Researcher: The surface in question is a stretch of helices and adjoining loops on RstA, an OmpR-family response regulator from Gammaproteobacteria, and the binder meant to cover it is a nanobody.

Target sequence: MQFGGLLLNQSRRHCELDGEVINLSDSEFDLLWLLASAADQVVSREFLTKSLRGIEYDGLDRTVDNKIVTLRKKLCDDSSTPKRIITVRGKGYLFVPDTW

Starting nanobody: EVQLVESGGGLVQPGGSLRLSCAASGSTYRILLMAWYRQAPGKGRELVAGIARGDDTNYADSVKGRFTISRDNAKNTLYLQMNSLRPEDTAVYYCAFYVRRPGRPYLYTYWGQGTLVTVSS

Predicted starting complex, target first:
């Protein structure tokens, strides 16, 4: 799955941005994969949380909101004025497919 | 490995109904989430409805009140009941199963090949 410079490979759990390998945790990759699979569409926090519920990642149960903060940082998205992973207040998160 | 086959698509008039099915075959792992996606011509794929463990559901705003997602665990089959269909519902519909494979603490996604739904006069 590819959006501009962003490349996601589910089988290898591999993420590249502009040819550079981005090291994501399993929970970060799964969250990004879910958002990218619903590109250009708001996905609720509740749905994201329930979709990832029941998977014991690295023994830490972080919120979706905290994972988004980390994703923006690792993917060089501006946390104050994000253009790639957007917060839609009162609704959830949006992966913008054409800003990568 | 899991294989997913969608069925139930077709041509229907506005206001009509269709019921989509997605049958899973092969090895079944722990299924955490099942979903329907659609892709209209010239558009990106969009999430239509999801059903998580415990039968919690999520619907796109554009289909709320008209579409119902459900499952039959005994048959490993996912359904989408589509009522009050509109021309803008015309798309290829895909099912997706999100599973946890043994010994791997993350999601793995299986996709169906798609079934076409056309809503036209």
């Amino acid at each position: 799955m590819q959006f501009g410079g962003l490349l996601l490979n589910q089988s290898r759990r591999h993420c590249e941005l502009d040819g550079e390998v981005i090291n994501l945790s399993d929970s970060e990759f799964d969250l990004l994969w879910l958002l990218a699979s619903a590109a250009d569409q708001v996905v609720s926090r509740e749905f994201l949380t329930k979709s990832l519920r029941g998977i014991e990642y690295d023994g830490l149960d972080r919120t979706v909101d905290n994972k988004i903060v980390t994703l923006r940082k690792k993917l060089c998205d501006d946390s104050s004025t994000p253009k790639r992973i957007i917060t839609v207040r009162g609704k959830g998160y949006l992966f913008v497919p054409d800003t990568w | 490995e899991v294989q997913l086959v969608e069925s139930g698509g077709g041509l229907v008039q506005p206001g009509g109904s269709l019921r989509l099915s997605c049958a899973a075959s092969g090895s079944t792992y722990r299924i955490l989430l099942m979903a329907w996606y659609r892709q209209a011509p010239g558009k990106g794929r969009e999430l239509v409805a999801g059903i998580a463990r415990g039968d919690d559901t999520n619907y796109a705003d554009s289909v709320k009140g008209r579409f119902t997602i459900s499952r039959d665990n005994a048959k490993n089959t996912l359904y989408l009941q589509m009522n009050s269909l509109r021309p803008e519902d015309t798309a290829v519909y895909y099912c997706a199963f999100y599973v946890r494979r043994p010994g791997r603490p993350y999601l793995y996604t299986y996709w169906g090949q798609g079934t076409l739904v056309t809503v036209s006069s």

Modeller: All structures here, and the effects of every swap, are computed rather than measured. Numbering runs sequentially along each chain, with no antibody scheme. Each step is compared with the baseline, the best design so far, which at first has no reliably predicted placement on the target.

Researcher: Is predicted binding lower or higher after Y106S, in CDR3?

Modeller: Lower. Serine removes an aromatic ring from the loop, but neither version docks convincingly, so no contact can explain the drop. Tyr106 stays.

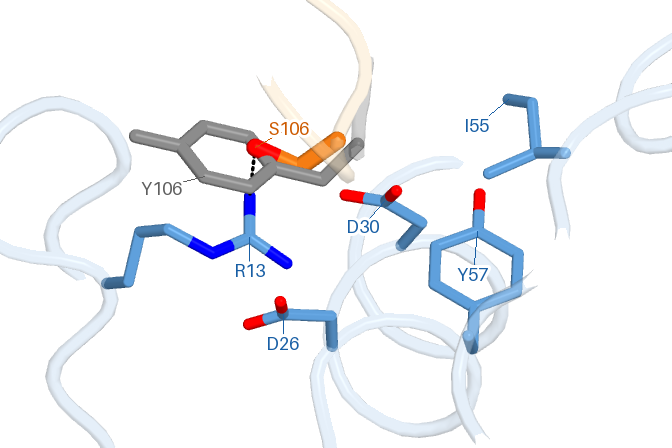
Y106S near target Arg13, Asp26 and Asp30, with the old side chain gray, the new one orange and target residues blue. The close-ups each come from a single predicted structure, whose polar contacts are dashed; the text goes by what most predictions agree on, which may be fewer bonds.

Researcher: Would the D56V variant, in CDR2, outcompete the baseline?

Modeller: Plausibly yes, by a wide predicted margin. With Asp56 the placement is uncertain, whereas Val56 settles against the target's Glu46, Phe47 and Lys50. Valine probably suits the phenyl ring and the hydrocarbon stretches of the charged side chains, and it removes a negative charge beside that glutamate. This becomes the baseline.

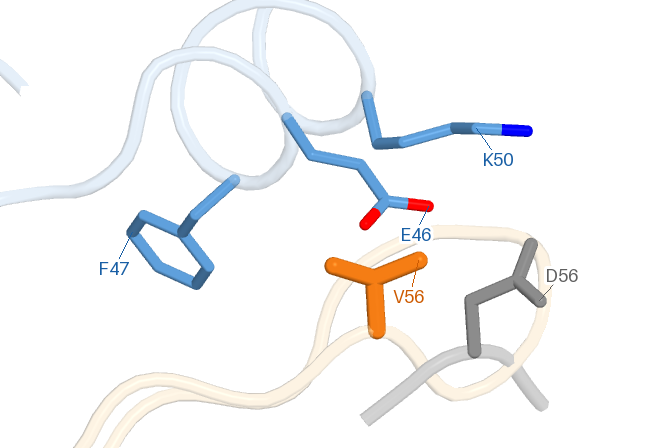
D56V with target Glu46, Phe47 and Lys50.

Researcher: Tell me what A52Q does to affinity.

Modeller: It lowers predicted affinity sharply. Ala52, in CDR2, rests against the target's Phe47 and Lys50, and with glutamine the model no longer finds a dependable pose. The likely reason is that a long polar side chain cannot fit where a methyl group sits. We keep alanine.

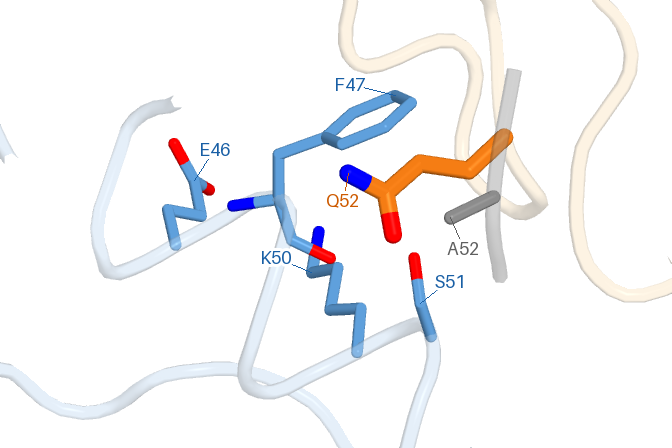
A52Q with target Glu46, Phe47, Lys50 and Ser51.

Researcher: Is the G50P variant worse at binding than the baseline?

Modeller: Yes, it is predicted to be much worse. Gly50 in CDR2 only grazes the target's Phe47, yet proline leaves the docking uncertain. Proline adds bulk, restricts the backbone and removes its amide hydrogen, so it may distort the strand that supports this loop. Glycine stays.

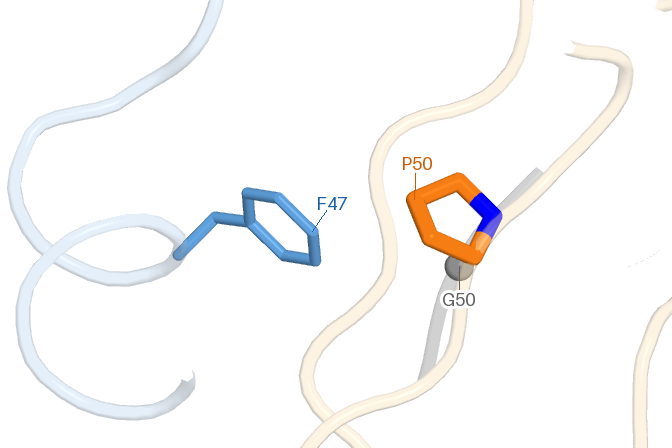
G50P beside target Phe47.

Researcher: Describe how the V56I variant binds compared with the baseline.

Modeller: It is expected to bind about as well. Isoleucine covers the same target residues, Glu46, Phe47 and Lys50, while hydrogen bonds to the target's Gln41 and Arg53 drop out elsewhere. Either branched hydrophobic residue seems to serve, and Val56 remains.

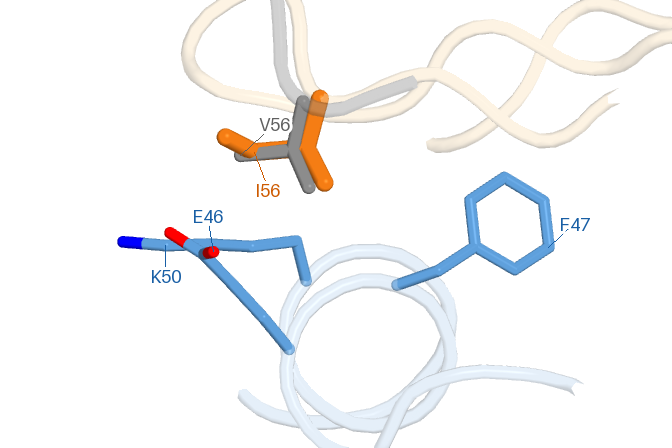
V56I with target Glu46, Phe47 and Lys50.

Researcher: Y106Q: good idea or bad idea for binding?

Modeller: Neither, really; predicted binding holds steady. Glutamine lies against the target's Arg13 and Asp26 just as tyrosine does, so the ring appears dispensable here. Elsewhere, binder Ala52 reaches target Ser51 and binder Leu32 leaves target Ile55. The baseline is unchanged.

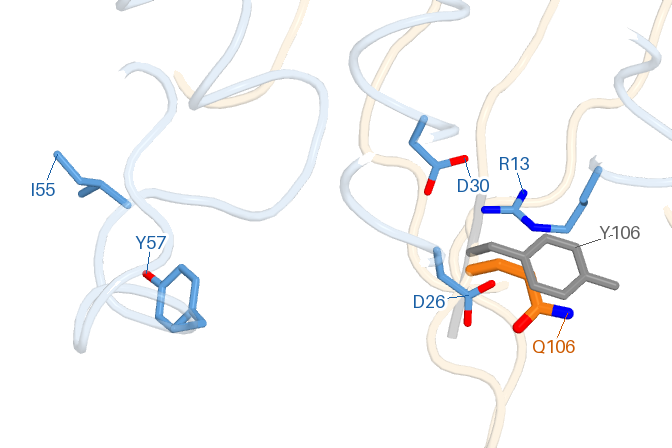
Y106Q with target Arg13, Asp26, Asp30, Ile55 and Tyr57.

Researcher: Is binding lower or higher after L32Q and P105I together?

Modeller: Higher, in the prediction. In CDR1, Gln32 keeps leucine's contact with target Ile55 and adds hydrogen bonds to the backbone of target Ser51 and Arg53, which leucine's side chain cannot make. In CDR3, Ile105 leans on target Tyr57, which proline only brushes. The binder's Tyr108 and Thr109 also engage target Gln10, and Thr109 bonds to target Trp33. The credit cannot be divided between the swaps, and both carry forward.

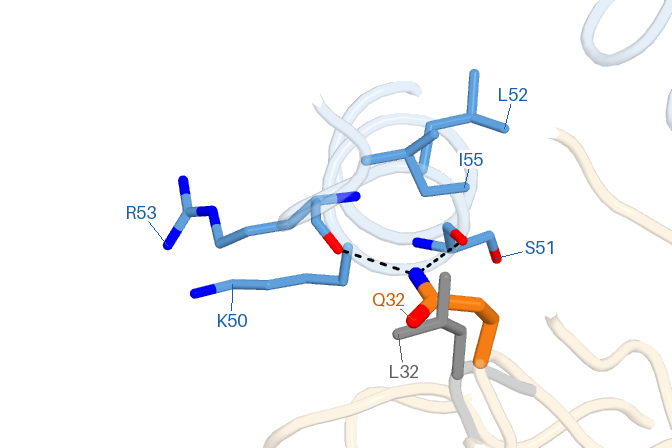
L32Q with target Lys50, Ser51, Leu52, Arg53 and Ile55.

Researcher: Would the Y98F variant outcompete that baseline?

Modeller: Yes, the prediction suggests it would. Tyr98 in CDR3 touches only the target's Leu34, while phenylalanine also reaches Trp33 and Ser37. Without the hydroxyl, the ring probably sits more comfortably on this largely nonpolar helix face. Binder Leu107 gains contact with target Leu34 too, though Thr109 gives up its side-chain bond to target Gln10. Phe98 joins the baseline.

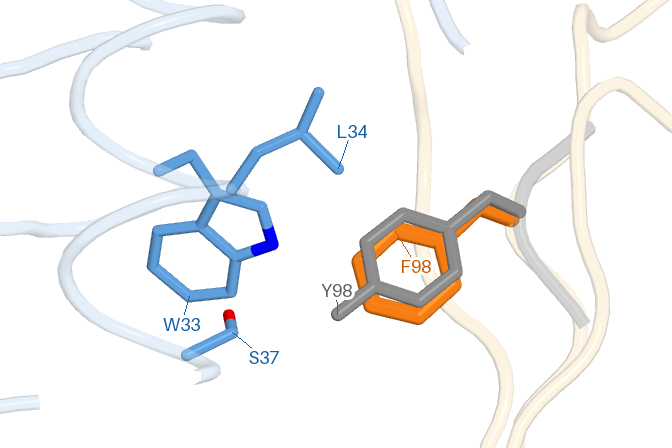
Y98F with target Trp33, Leu34 and Ser37.

Researcher: What does R100Y do to affinity?

Modeller: It lowers it greatly, as modelled. Arg100 in CDR3 lies along target Ile55. Tyrosine instead contacts target Leu52 and Arg53 and bonds to the latter's backbone, while binder Gln32 loses its backbone partners and its contact with Ile55. The ring may be displacing the glutamine, and new hydrogen bonds elsewhere do not compensate. Arg100 stays.

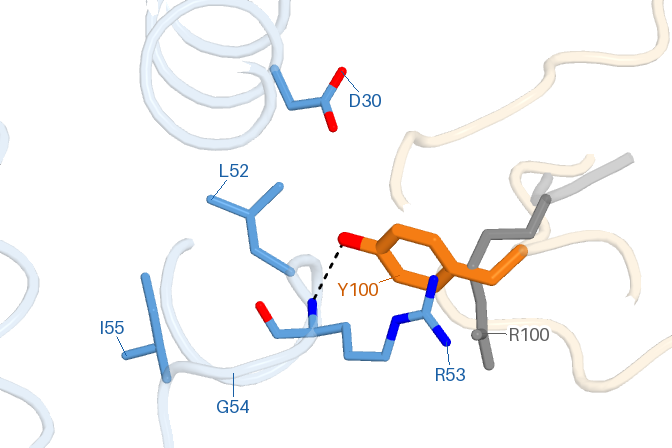
R100Y with target Asp30, Leu52, Arg53, Gly54 and Ile55.

Researcher: Is the T109N variant worse at binding than the baseline?

Modeller: Yes, far worse by prediction. Thr109 in CDR3 bonds to target Gln10 through its backbone and to Trp33 through its side chain. Asparagine contacts and bonds to Gln10 but misses Trp33. The binder's Phe98 also slips off target Trp33 and Ser37, and Tyr108 off Gln10, so threonine may hold this part of the loop in position. We keep it.

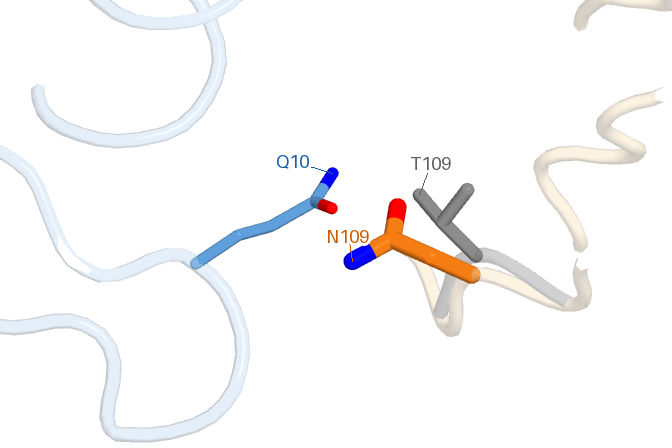
T109N near target Gln10, with the old binder laid onto the new pose.

Researcher: How does a variant with R30G and Y106W bind compared with the baseline?

Modeller: Much more weakly, the model predicts. Arg30 in CDR1 only skims target Gly54, and glycine makes no lasting contact. Trp106 keeps target Arg13 but loses Asp26, and binder Gln32 again lets go of target Ser51, Arg53 and Ile55. A looser CDR1 or the bulkier ring could be responsible; the pair cannot tell us which. Neither is kept.

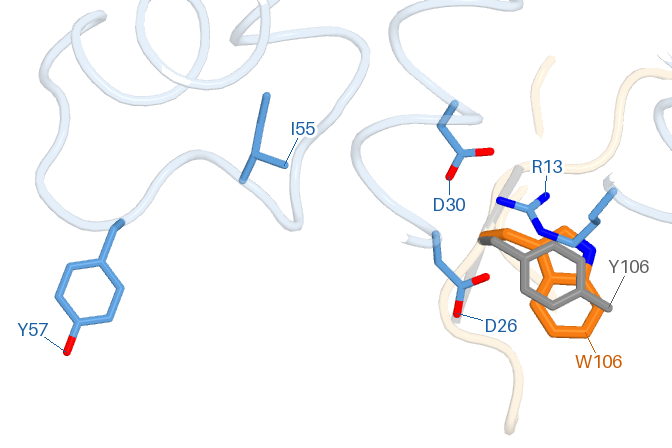
Y106W with target Arg13, Asp26, Asp30, Ile55 and Tyr57.

Researcher: R53T in the binder's CDR2: good idea or bad idea?

Modeller: Neither; computed binding stays about level. The binder's arginine makes only glancing contact with the target's Lys50 and Arg53. Threonine sits against Lys50 and bonds to its backbone, but the added contact brings no clear gain, so the baseline stands.

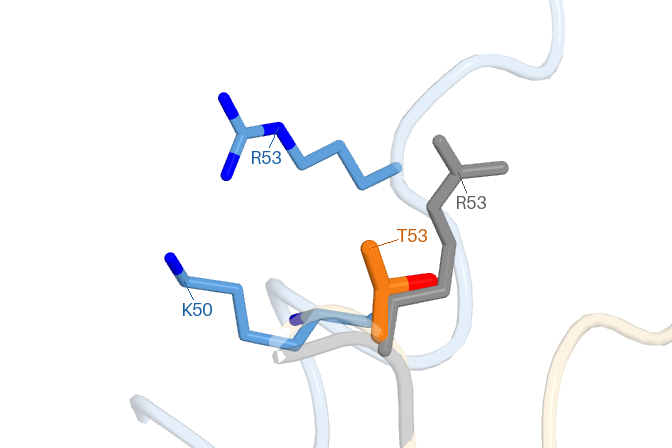
Binder swap R53T with the target's Lys50 and Arg53.

Researcher: Is binding lower or higher after L33N with L107S?

Modeller: Essentially the same in the prediction. In CDR1, Asn33 loses leucine's contact with target Leu34, keeps Phe47 and Ser51, and adds a hydrogen bond to Ser51. In CDR3, Ser107 gives up leucine's packing against target Asp30, Leu34, Leu52 and Ile55, but its backbone still bonds to Arg13 and Asp30. New polar contacts may offset the lost packing, or that packing may matter little. Both leucines stay.

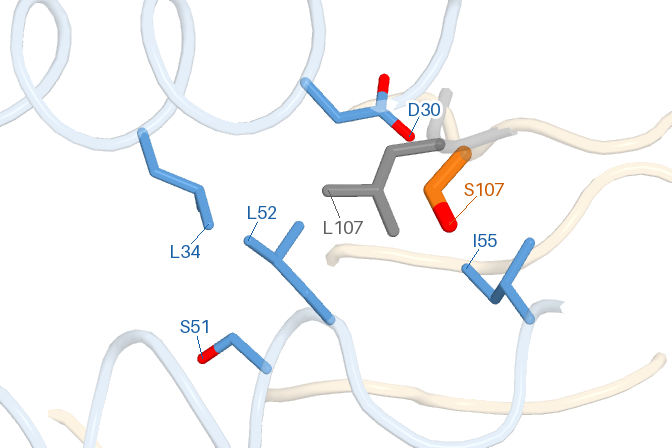
L107S with target Asp30, Leu34, Ser51, Leu52 and Ile55.

Researcher: Would a variant with N58A and F98K outcompete the baseline?

Modeller: No, it would plausibly lose by a long way, and its predicted pose is unreliable. Asn58 in CDR2 bonds to the backbone of target Val42 and Ser44 and touches Val43 and Phe47; alanine's side chain cannot make such bonds. Lys98 puts a charge where the ring meets target Trp33 and Leu34. Either could hurt, and both are dropped.

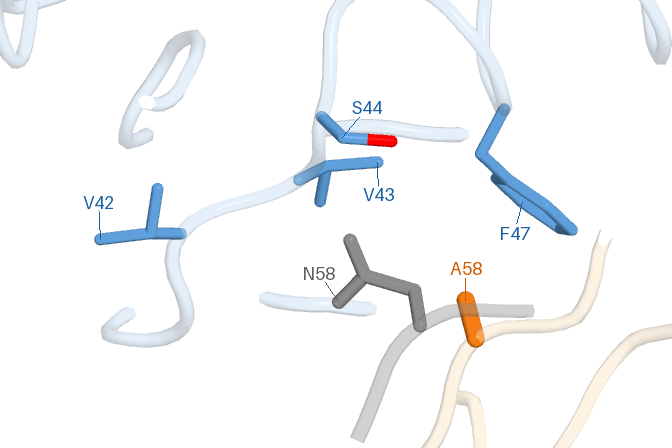
N58A with target Val42, Val43, Ser44 and Phe47.

Researcher: Tell me what L107G does to affinity.

Modeller: It leaves predicted affinity about unchanged. The leucine's packing disappears, but the backbone bonds to target Arg13 and Asp30 survive, as they do with serine. This suggests that the main chain does the important work here. Binder Phe98 picks up target Asp30, and binder Asn58 loses its bonds to the target backbone without evident cost. With no gain, Leu107 remains.

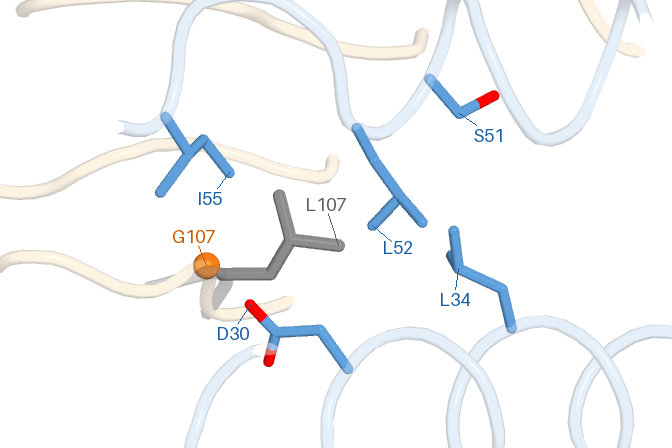
L107G with target Asp30, Leu34, Ser51, Leu52 and Ile55.

Researcher: Is a variant with G50R and N58T worse at binding than the baseline?

Modeller: Yes, it is predicted to be far worse, with no trustworthy placement. Arginine brings a long charged side chain to where glycine just meets target Phe47, and threonine replaces the amide that bonds to target Val42 and Ser44. Crowding at binder position 50 would fit the proline result, but these swaps are not separated. Neither carries forward.

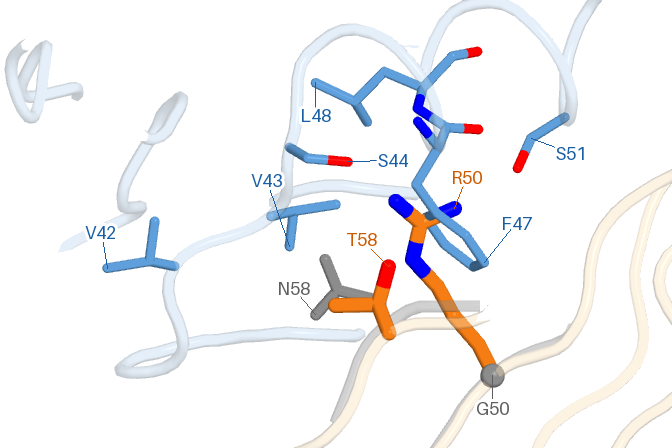
N58T and G50R near target Val42, Val43, Ser44 and Phe47, with the variant laid onto the earlier design's pose.

Researcher: Describe how the N58Y variant binds compared with the baseline.

Modeller: About equally well, as modelled. Tyrosine keeps the contacts with target Val43 and Phe47 and trades asparagine's bonds to the target backbone for one to Gln41, which the binder's framework Glu46 releases. Those backbone bonds therefore look replaceable, though Asn58 stays.

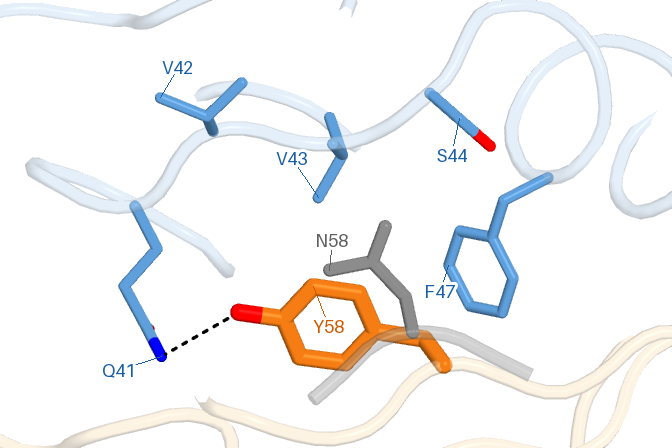
N58Y with target Gln41, Val42, Val43, Ser44 and Phe47.

Researcher: L107D: good idea or bad idea for binding?

Modeller: Bad idea; predicted binding drops steeply. Aspartate puts a negative charge close to target Asp30, and both the leucine's packing and the backbone bonds to Arg13 and Asp30 vanish. Binder Gln32 and Phe98 lose contacts too. Since glycine and serine are tolerated, charge repulsion is a likelier cause than the missing leucine. The swap is discarded.

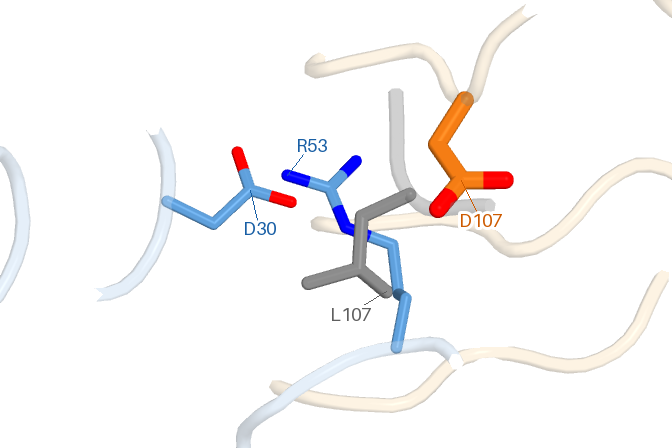
L107D with target Asp30 and Arg53, the old binder laid onto the new pose.

Researcher: Is binding lower or higher after F98L and Y108Q?

Modeller: Lower, by prediction. Leu98 does not hold the ring's contacts with target Trp33, Leu34 and Ser37, and Gln108 leaves target Gln10, where tyrosine rests. Binder Gln32 also loses target Ser51 and Ile55. Broad aromatic faces may bridge these gaps better, though neither swap can be blamed alone. The baseline stands.

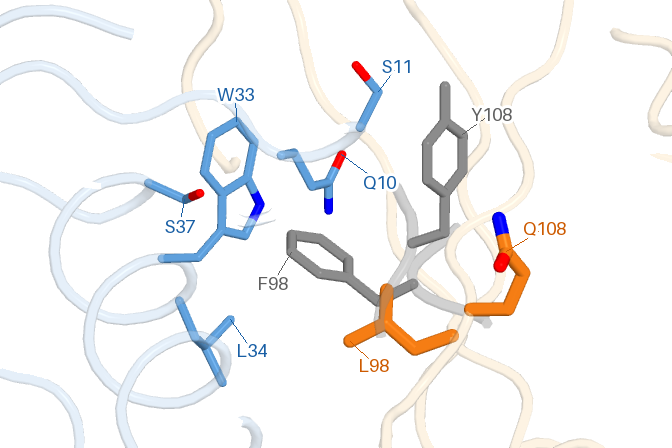
F98L and Y108Q with target Gln10, Ser11, Trp33, Leu34 and Ser37.

Researcher: Which design comes out best overall?

Modeller: The one carrying D56V, L32Q, P105I and Y98F. Its predicted binding is far better than the start's, and its interface is modelled with confidence.

Final sequence: EVQLVESGGGLVQPGGSLRLSCAASGSTYRIQLMAWYRQAPGKGRELVAGIARGDVTNYADSVKGRFTISRDNAKNTLYLQMNSLRPEDTAVYYCAFFVRRPGRIYLYTYWGQGTLVTVSS

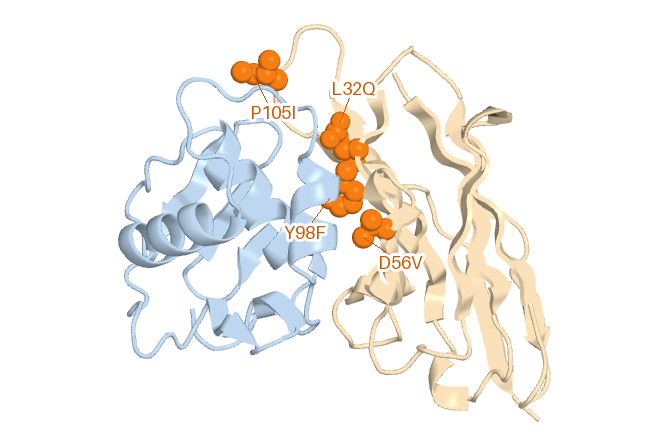
The final complex, with the target pale blue, the binder pale orange and the side chains that differ from the start as orange spheres.

Researcher: So what does this target want from a binder?

Modeller: Around the target's Phe47 and Lys50, the predictions favor a branched hydrophobic residue at binder position 56, with small neighbors, Ala52 and Gly50. On target Trp33 and Leu34 they favor Phe98 over tyrosine, supported by Thr109 bonding to target Trp33 and Gln10. Near target Ser51 to Ile55 they favor Gln32, which arrives together with Ile105, and Arg100; several of the weaker variants lose that glutamine's contacts. At binder position 107, backbone bonds to target Arg13 and Asp30 seem to matter more than side-chain packing.

There is some latitude in the binder, with Thr53, Tyr58 and Gln106 each predicted to be tolerated. The predictions argue against aspartate at 56 or 107, close to acidic target residues, and against proline at 50, glutamine at 52, tyrosine at 100 and asparagine at 109.